# Reshaping a nanobody against an HMA domain

The surface this nanobody covers takes in a helix, a strand and neighbouring loops of an HMA domain-containing protein from Ktedonobacteraceae.

Target: MQETTKLTLPKIGCQGCMNKVTNAITNLPGVEIVQTDVPAKAVVIRYAPEQVTLAQIEGELEKVKHIIGSAEPYTIQA

Starting nanobody: QVQLVETGGGLVQPGGSLRLSCTASGFTISNSAMTWYRQAPGKQRELVAVISAFTGKTNYTDSVRGRFTISRDNTKNMVYLQMNSLKPEDTAVYYCNVYDADSWGQGTQVTVSS

Predicted complex (target, then binder):
Amino acid sequence: MQETTKLTLPKIGCQGCMNKVTNAITNLPGVEIVQTDVPAKAVVIRYAPEQVTLAQIEGELEKVKHIIGSAEPYTIQA
Amino acid sequence: QVQLVETGGGLVQPGGSLRLSCTASGFTISNSAMTWYRQAPGKQRELVAVISAFTGKTNYTDSVRGRFTISRDNTKNMVYLQMNSLKPEDTAVYYCNVYDADSWGQGTQVTVSS
Repeated sequence: MQETTKLTLPKIGCQGCMNKVTNAITNLPGVEIVQTDVPAKAVVIRYAPEQVTLAQIEGELEKVKHIIGSAEPYTIQA
Repeated sequence: QVQLVETGGGLVQPGGSLRLSCTASGFTISNSAMTWYRQAPGKQRELVAVISAFTGKTNYTDSVRGRFTISRDNTKNMVYLQMNSLKPEDTAVYYCNVYDADSWGQGTQVTVSS
């Protein structure tokens, strides 16, 4: 089963930072980037919780010096 | 709707200890990185400590590293700051918050003076 989650990442300041973030997250199997928003410092991901946890995702982000400020369920808008 | 209430401040001598508490309401802290900030008179508010949402990793500004410890209790919806070996330069109003917040509580005053 897949979940869609919005991560707010307070240290994002530019597209270069966002690229590092999305590259780090996609190193994990089964994590998809749904959308990004640099001004909002947000990335929306889709993943299967039975494959990967938010703690594992946060661990990969910490390797590139980013932190999850908050995580919340996201409803994809059509 | 979100409230964060800081308690535990006071007057203490140099070398002393204080434990600050932060009670969150209107949201659960379990999905958020939590922080302590401080603001001394005439200075800008500065980040003191952060604790990660999911890994529990902590980080500190250099001036407090080794003396302060941030912790959280998600079941009580609380955040703590243990402050040891206090120095006069630690005198400030201390605030807890989520990372990169745009609103603040009253804070709690810490005064370190002989």

Nothing here is measured: both structures and outcomes are computer predictions. Numbering runs sequentially along each chain, without an antibody scheme. Every swap is in the nanobody, and each candidate is built on the baseline, the best design so far.

## 1. A53I+K57H

Problem: In CDR2, A53 hydrogen-bonds through its backbone to target E58, and K57 rests against target E62. Would A53I+K57H bind more weakly than the starting design, or more strongly?

Solution: More strongly, the prediction says, and it becomes the baseline. I53 adds contact with target I68 and S70, while H57 hydrogen-bonds to target E62. Either may outweigh the contacts lost elsewhere.

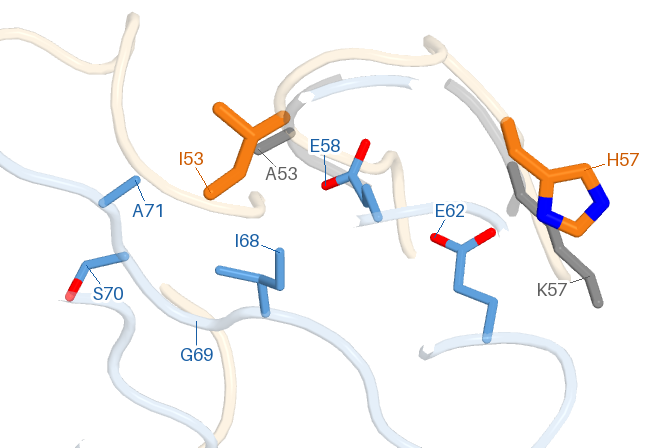
A53I+K57H near target E58, E62, I68 and S70, with old side chains gray, new ones orange and target residues blue. Here and below, any dashes link polar atoms that lie close in one sampled model; the description keeps to bonds found in a majority of the models.

## 2. S52K+F54W+T55I+Y99D

Problem: S52 hydrogen-bonds to target E62, and T55 to target E58. F54 lies against target L54, A55, E58 and A71, and Y99 against target P10 and I67. Will these swaps loosen binding?

Solution: Yes, predicted binding is far weaker. No reliable pose emerges, so no single swap can be blamed.

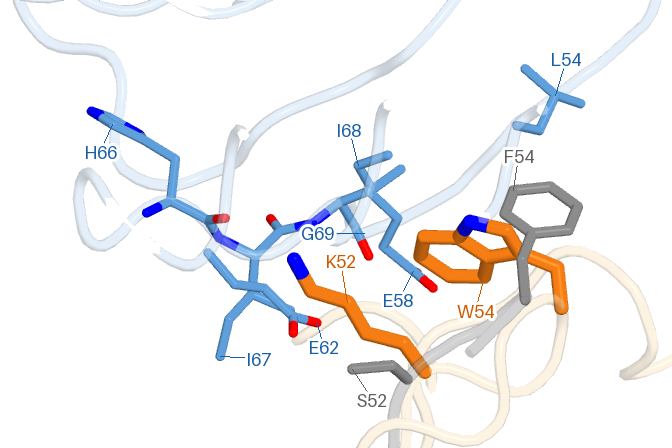
F54W and S52K, overlaid on the baseline's pose, near target L54, E58 and E62.

## 3. S52H+F54I

Problem: S52 bonds to target E62, while F54 spans the target's helix and strand. How does S52H+F54I compare with the baseline?

Solution: It is predicted to bind far worse. H52 touches target E58, E62 and I67 but lacks serine's hydrogen bond. I54 misses target A71, suggesting that the ring's reach matters.

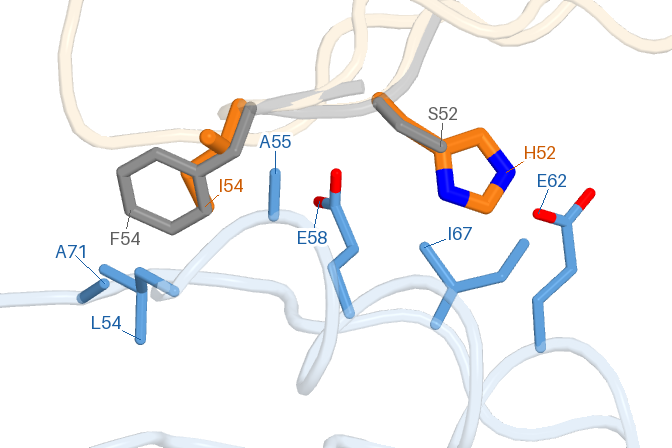
F54I and S52H near target L54, E58, E62 and A71.

## 4. A33V+F54Y

Problem: In CDR1, A33 pairs backbones with target G69, and F54 reaches target A71. Would A33V+F54Y bind more weakly or more strongly?

Solution: Far more weakly, by prediction. V33 presses on target G69, Y54 loses target A71, and D100 leaves target P10. Either enlarged side chain could disturb a close fit.

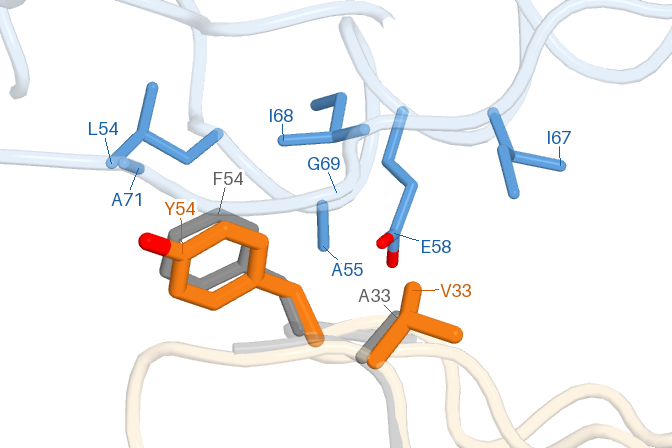
F54Y and A33V near target L54, G69 and A71.

## 5. S52M

Problem: S52 offers its hydroxyl to target E62. Will the target be held less tightly after S52M?

Solution: No, more tightly in the model, making this the baseline. M52 lies against target E62 and I67. Its flexible, nonpolar chain probably buries enough surface to repay the lost hydrogen bond.

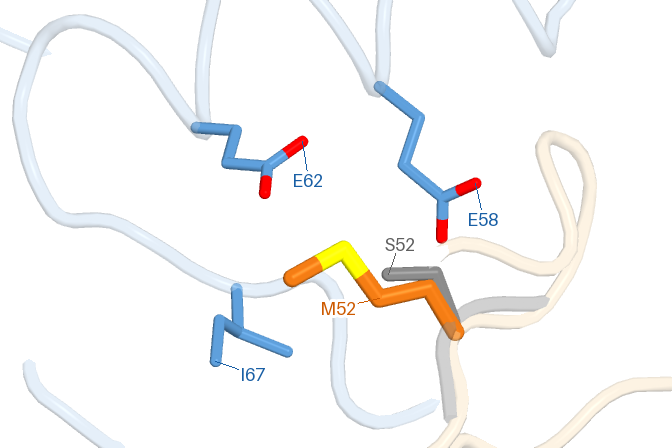
S52M near target E58, E62 and I67.

## 6. N31T

Problem: N31 makes a backbone hydrogen bond with target A71. How does N31T compare with the baseline?

Solution: Predicted binding is comparable, and the baseline stays. T31 keeps the bond, which needs no particular side chain.

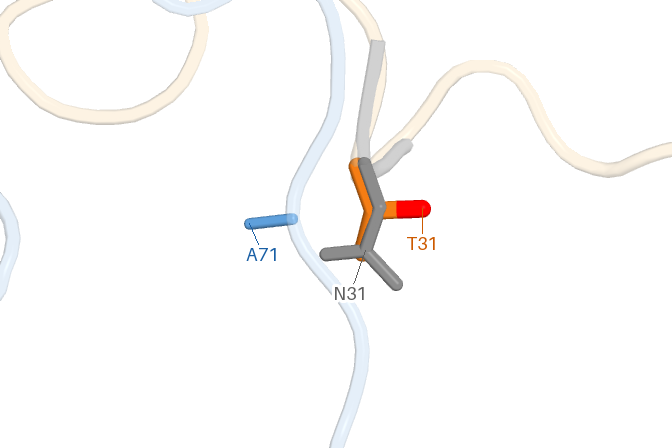
N31T beside target A71.

## 7. A33N

Problem: A33 sits backbone to backbone with target G69. Would A33N weaken binding or strengthen it?

Solution: The model expects it to weaken greatly, although N33 keeps the pairing, touches target G69 and bonds to the backbone of target I68. As valine also hints, there may be little room here.

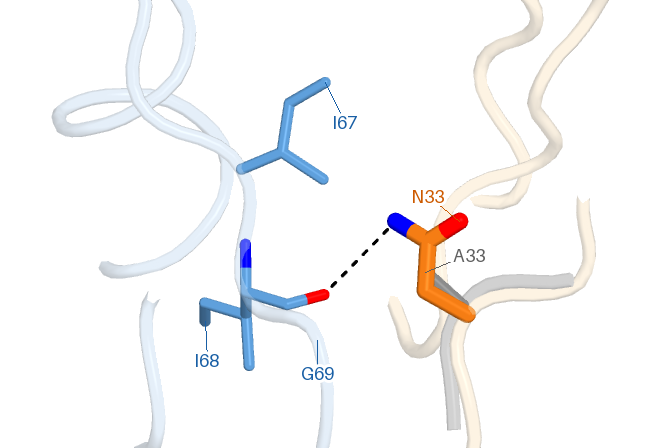
A33N near target I67, I68 and G69.

## 8. I53V+F54L

Problem: I53 touches target I68 and S70, and F54 covers target L54, A55, E58 and A71. Will I53V+F54L loosen the grip?

Solution: Yes, the computed grip is much looser. V53 loses target S70, and the nanobody's L54 loses target A55. The smaller side chains probably underfill the site.

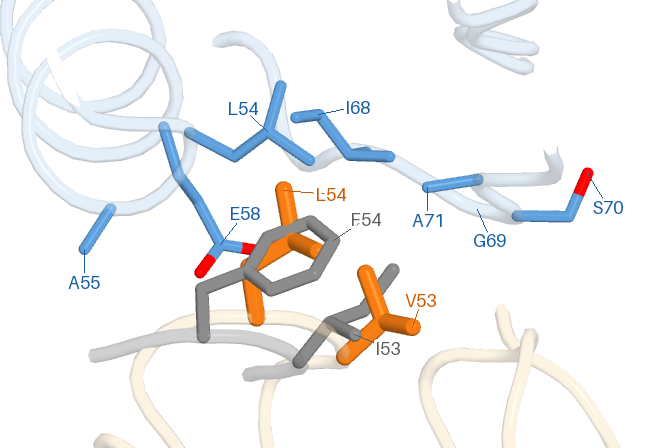
F54L and I53V near target A55, I68 and S70.

## 9. N31R+S32K+F54W+Y99R

Problem: N31 bonds to target A71, S32 grazes target G69 and S70, F54 leans on the helix, and Y99 meets target P10, K11 and I67. How does this candidate compare?

Solution: Its predicted binding is far worse, with no trustworthy pose. Added bulk or positive charge could be responsible.

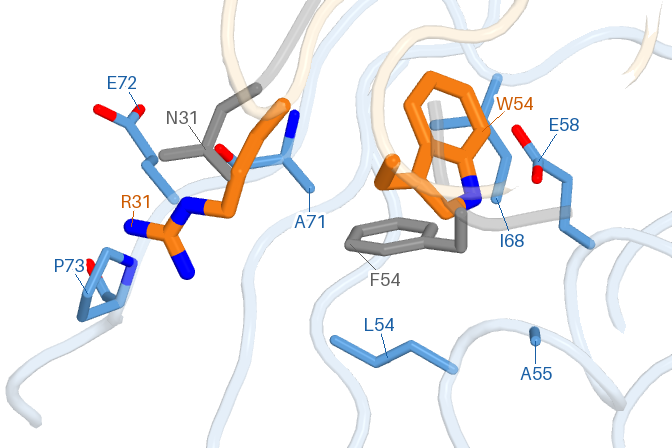
F54W and N31R, overlaid on the baseline's pose, near target L54, E58 and A71.

## 10. S32T

Problem: S32 only brushes target G69 and S70. Would S32T bind more weakly or more strongly?

Solution: Probably neither; the predictions are roughly equal, so the baseline stands. T32 makes equally faint contact, and an extra methyl seems too little to matter.

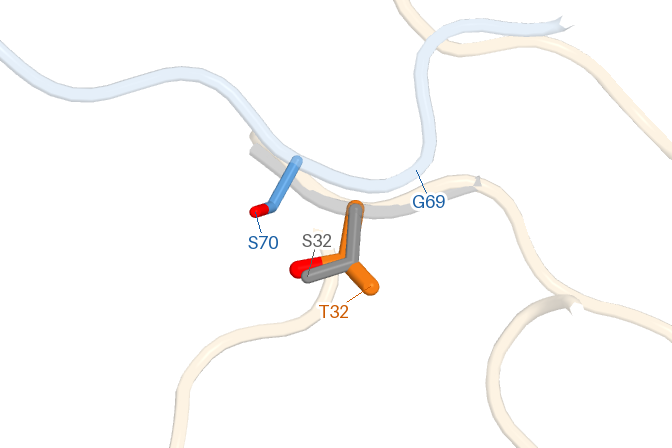
S32T near target G69 and S70.

## 11. N31D+M52G+T55V+D100N

Problem: N31 bonds to target A71, M52 covers target E62 and I67, and T55 hydrogen-bonds to target E58. D100 touches target P10 and forms a salt bridge with target K11. Will these swaps loosen binding?

Solution: Yes, greatly in the model, which finds no dependable pose. Removing methionine's bulk, threonine's hydroxyl and the charge at 100 may cost too much at once.

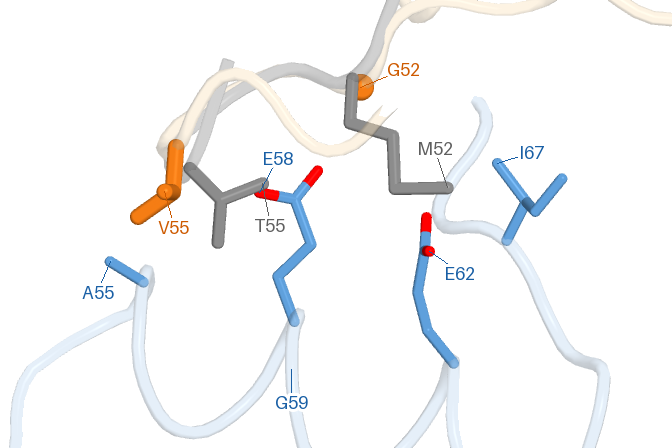
T55V and M52G near target E58, E62 and I67.

## 12. N31V+M52R+Y99L+D100Y

Problem: N31 pairs with target A71, M52 meets target E62 and I67, and CDR3's Y99 and D100 cover target P10 and K11. How does this candidate compare?

Solution: It is predicted to bind worse and is dropped. V31 keeps its bond, R52 gains a salt bridge with target E62, and Y100 touches target P10 and K11 without one. L99 retains only target I67, which may explain part of the loss.

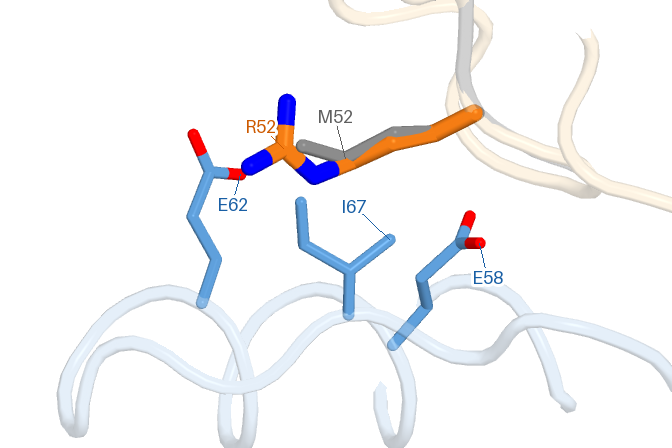
M52R near target E58, E62 and I67.

## 13. N31L+H57N

Problem: N31 hydrogen-bonds to target A71, and H57 to target E62. Would N31L+H57N bind more weakly or more strongly?

Solution: Probably neither; modelled binding is about equal, and the baseline remains. Both bonds survive, which may be why, and L31's added contact with target A71 brings no evident gain.

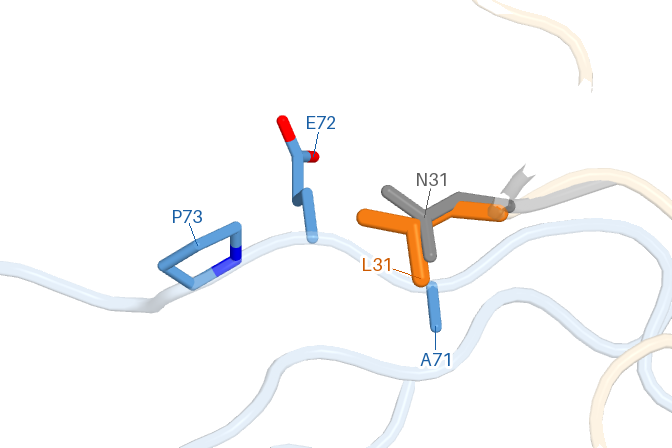
N31L near target A71, E72 and P73.

## 14. Y99R

Problem: Y99 rests on target P10, K11 and I67. Will the target be held less tightly after Y99R?

Solution: Yes, much less tightly, by prediction. R99 keeps target P10 and I67 but leaves target K11, and M52 slips off target E62. Tyrosine's ring probably suits this largely nonpolar patch better than a positive charge near lysine does.

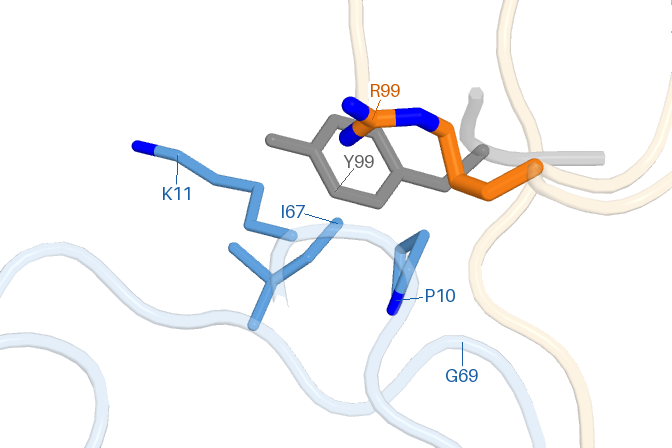
Y99R near target P10, K11 and I67.

## 15. N31T+S32W+V50T+D100I

Problem: N31 bonds to target A71, S32 skims the strand, V50 touches target I67, and D100 forms a salt bridge with target K11. How does this candidate compare?

Solution: It is predicted to bind better and becomes the baseline. T31 adds a hydrogen bond to target A71's backbone, W32 settles on target S70, and I100 lies against target P10 and K11. T50 makes no lasting contact. Since N31T alone changed little, the larger nonpolar residues may be helping, though neither is tested alone.

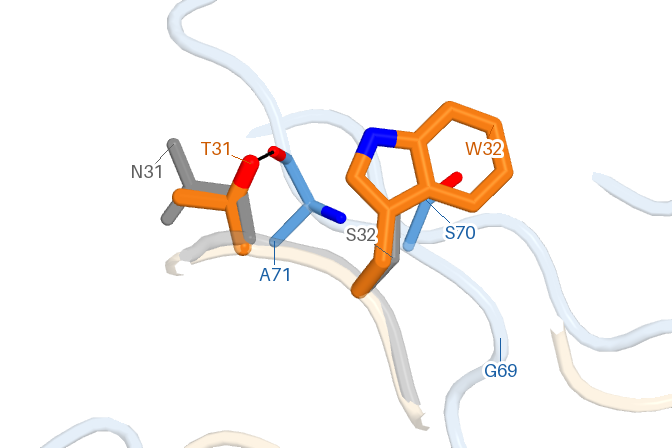
N31T and S32W near target G69, S70 and A71.

## 16. W32Y+I53A+H57R+I100D

Problem: W32 touches target S70, I53 meets target I68 and S70, H57 bonds to target E62, and I100 covers target P10 and K11. Would these swaps weaken binding or strengthen it?

Solution: Predicted binding weakens sharply. Y32 keeps target S70 and R57 forms a salt bridge with target E62, but A53 hardly reaches the target and D100 touches only target P10. Lost nonpolar contact is a plausible cause.

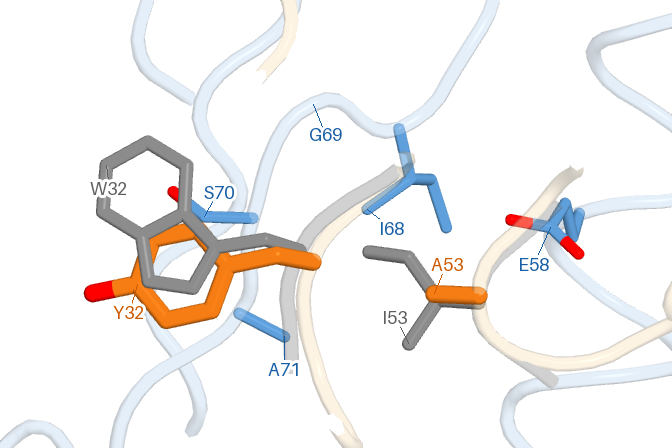
I53A and W32Y near target E58, I68 and S70.

## 17. M52L+F54Y+Y99W+I100T

Problem: M52 and F54 lean on the target's helix, while Y99 and I100 share target P10. Will these swaps loosen binding?

Solution: Yes, predicted binding is far weaker. Without a credible pose, contacts cannot show why.

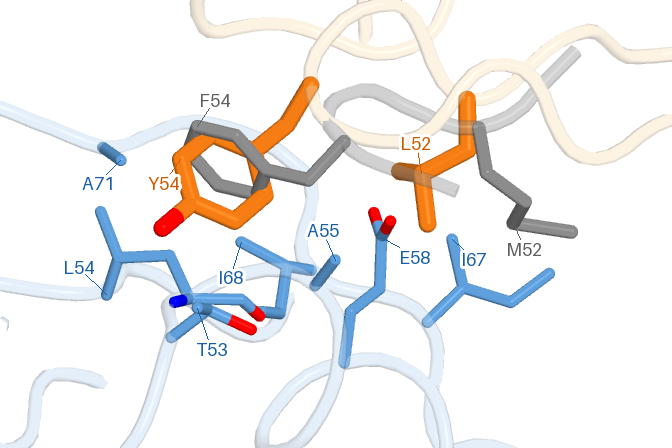
F54Y and M52L, overlaid on the baseline's pose, near target L54, E58 and I67.

## What this target wants

Candidate 15 is the best overall, carrying N31T+S32W+V50T+S52M+A53I+K57H+D100I. Its interface is modelled with confidence, and it is predicted to bind far better than the start.

Final nanobody: QVQLVETGGGLVQPGGSLRLSCTASGFTISTWAMTWYRQAPGKQRELVATIMIFTGHTNYTDSVRGRFTISRDNTKNMVYLQMNSLKPEDTAVYYCNVYIADSWGQGTQVTVSS

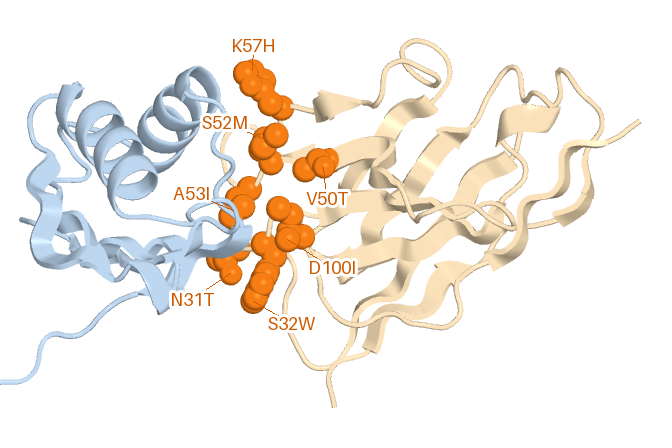
The final complex, with the target pale blue, the nanobody pale orange and side chains that differ from the start as orange spheres.

Along the target's strand, the predictions favor backbone pairing from nanobody positions 31 and 33. Position 31 tolerates several side chains, while 33 does best as a small alanine. W32 and I53 supply bulk against target S70.

At the helix, they favor flexible, nonpolar M52, aromatic F54, and hydrogen-bond donors at 55 and 57 for target E58 and E62. Every candidate replacing F54 fares far worse, though always with other swaps. Over target P10, they favor Y99, with nonpolar I100 beside it in the best design.

The predictions argue against enlarging 33, shrinking 53 or putting a charge at 99. They also caution against chasing salt bridges: candidates that gain one with target E62 fare worse, and the best design gives up the one with target K11.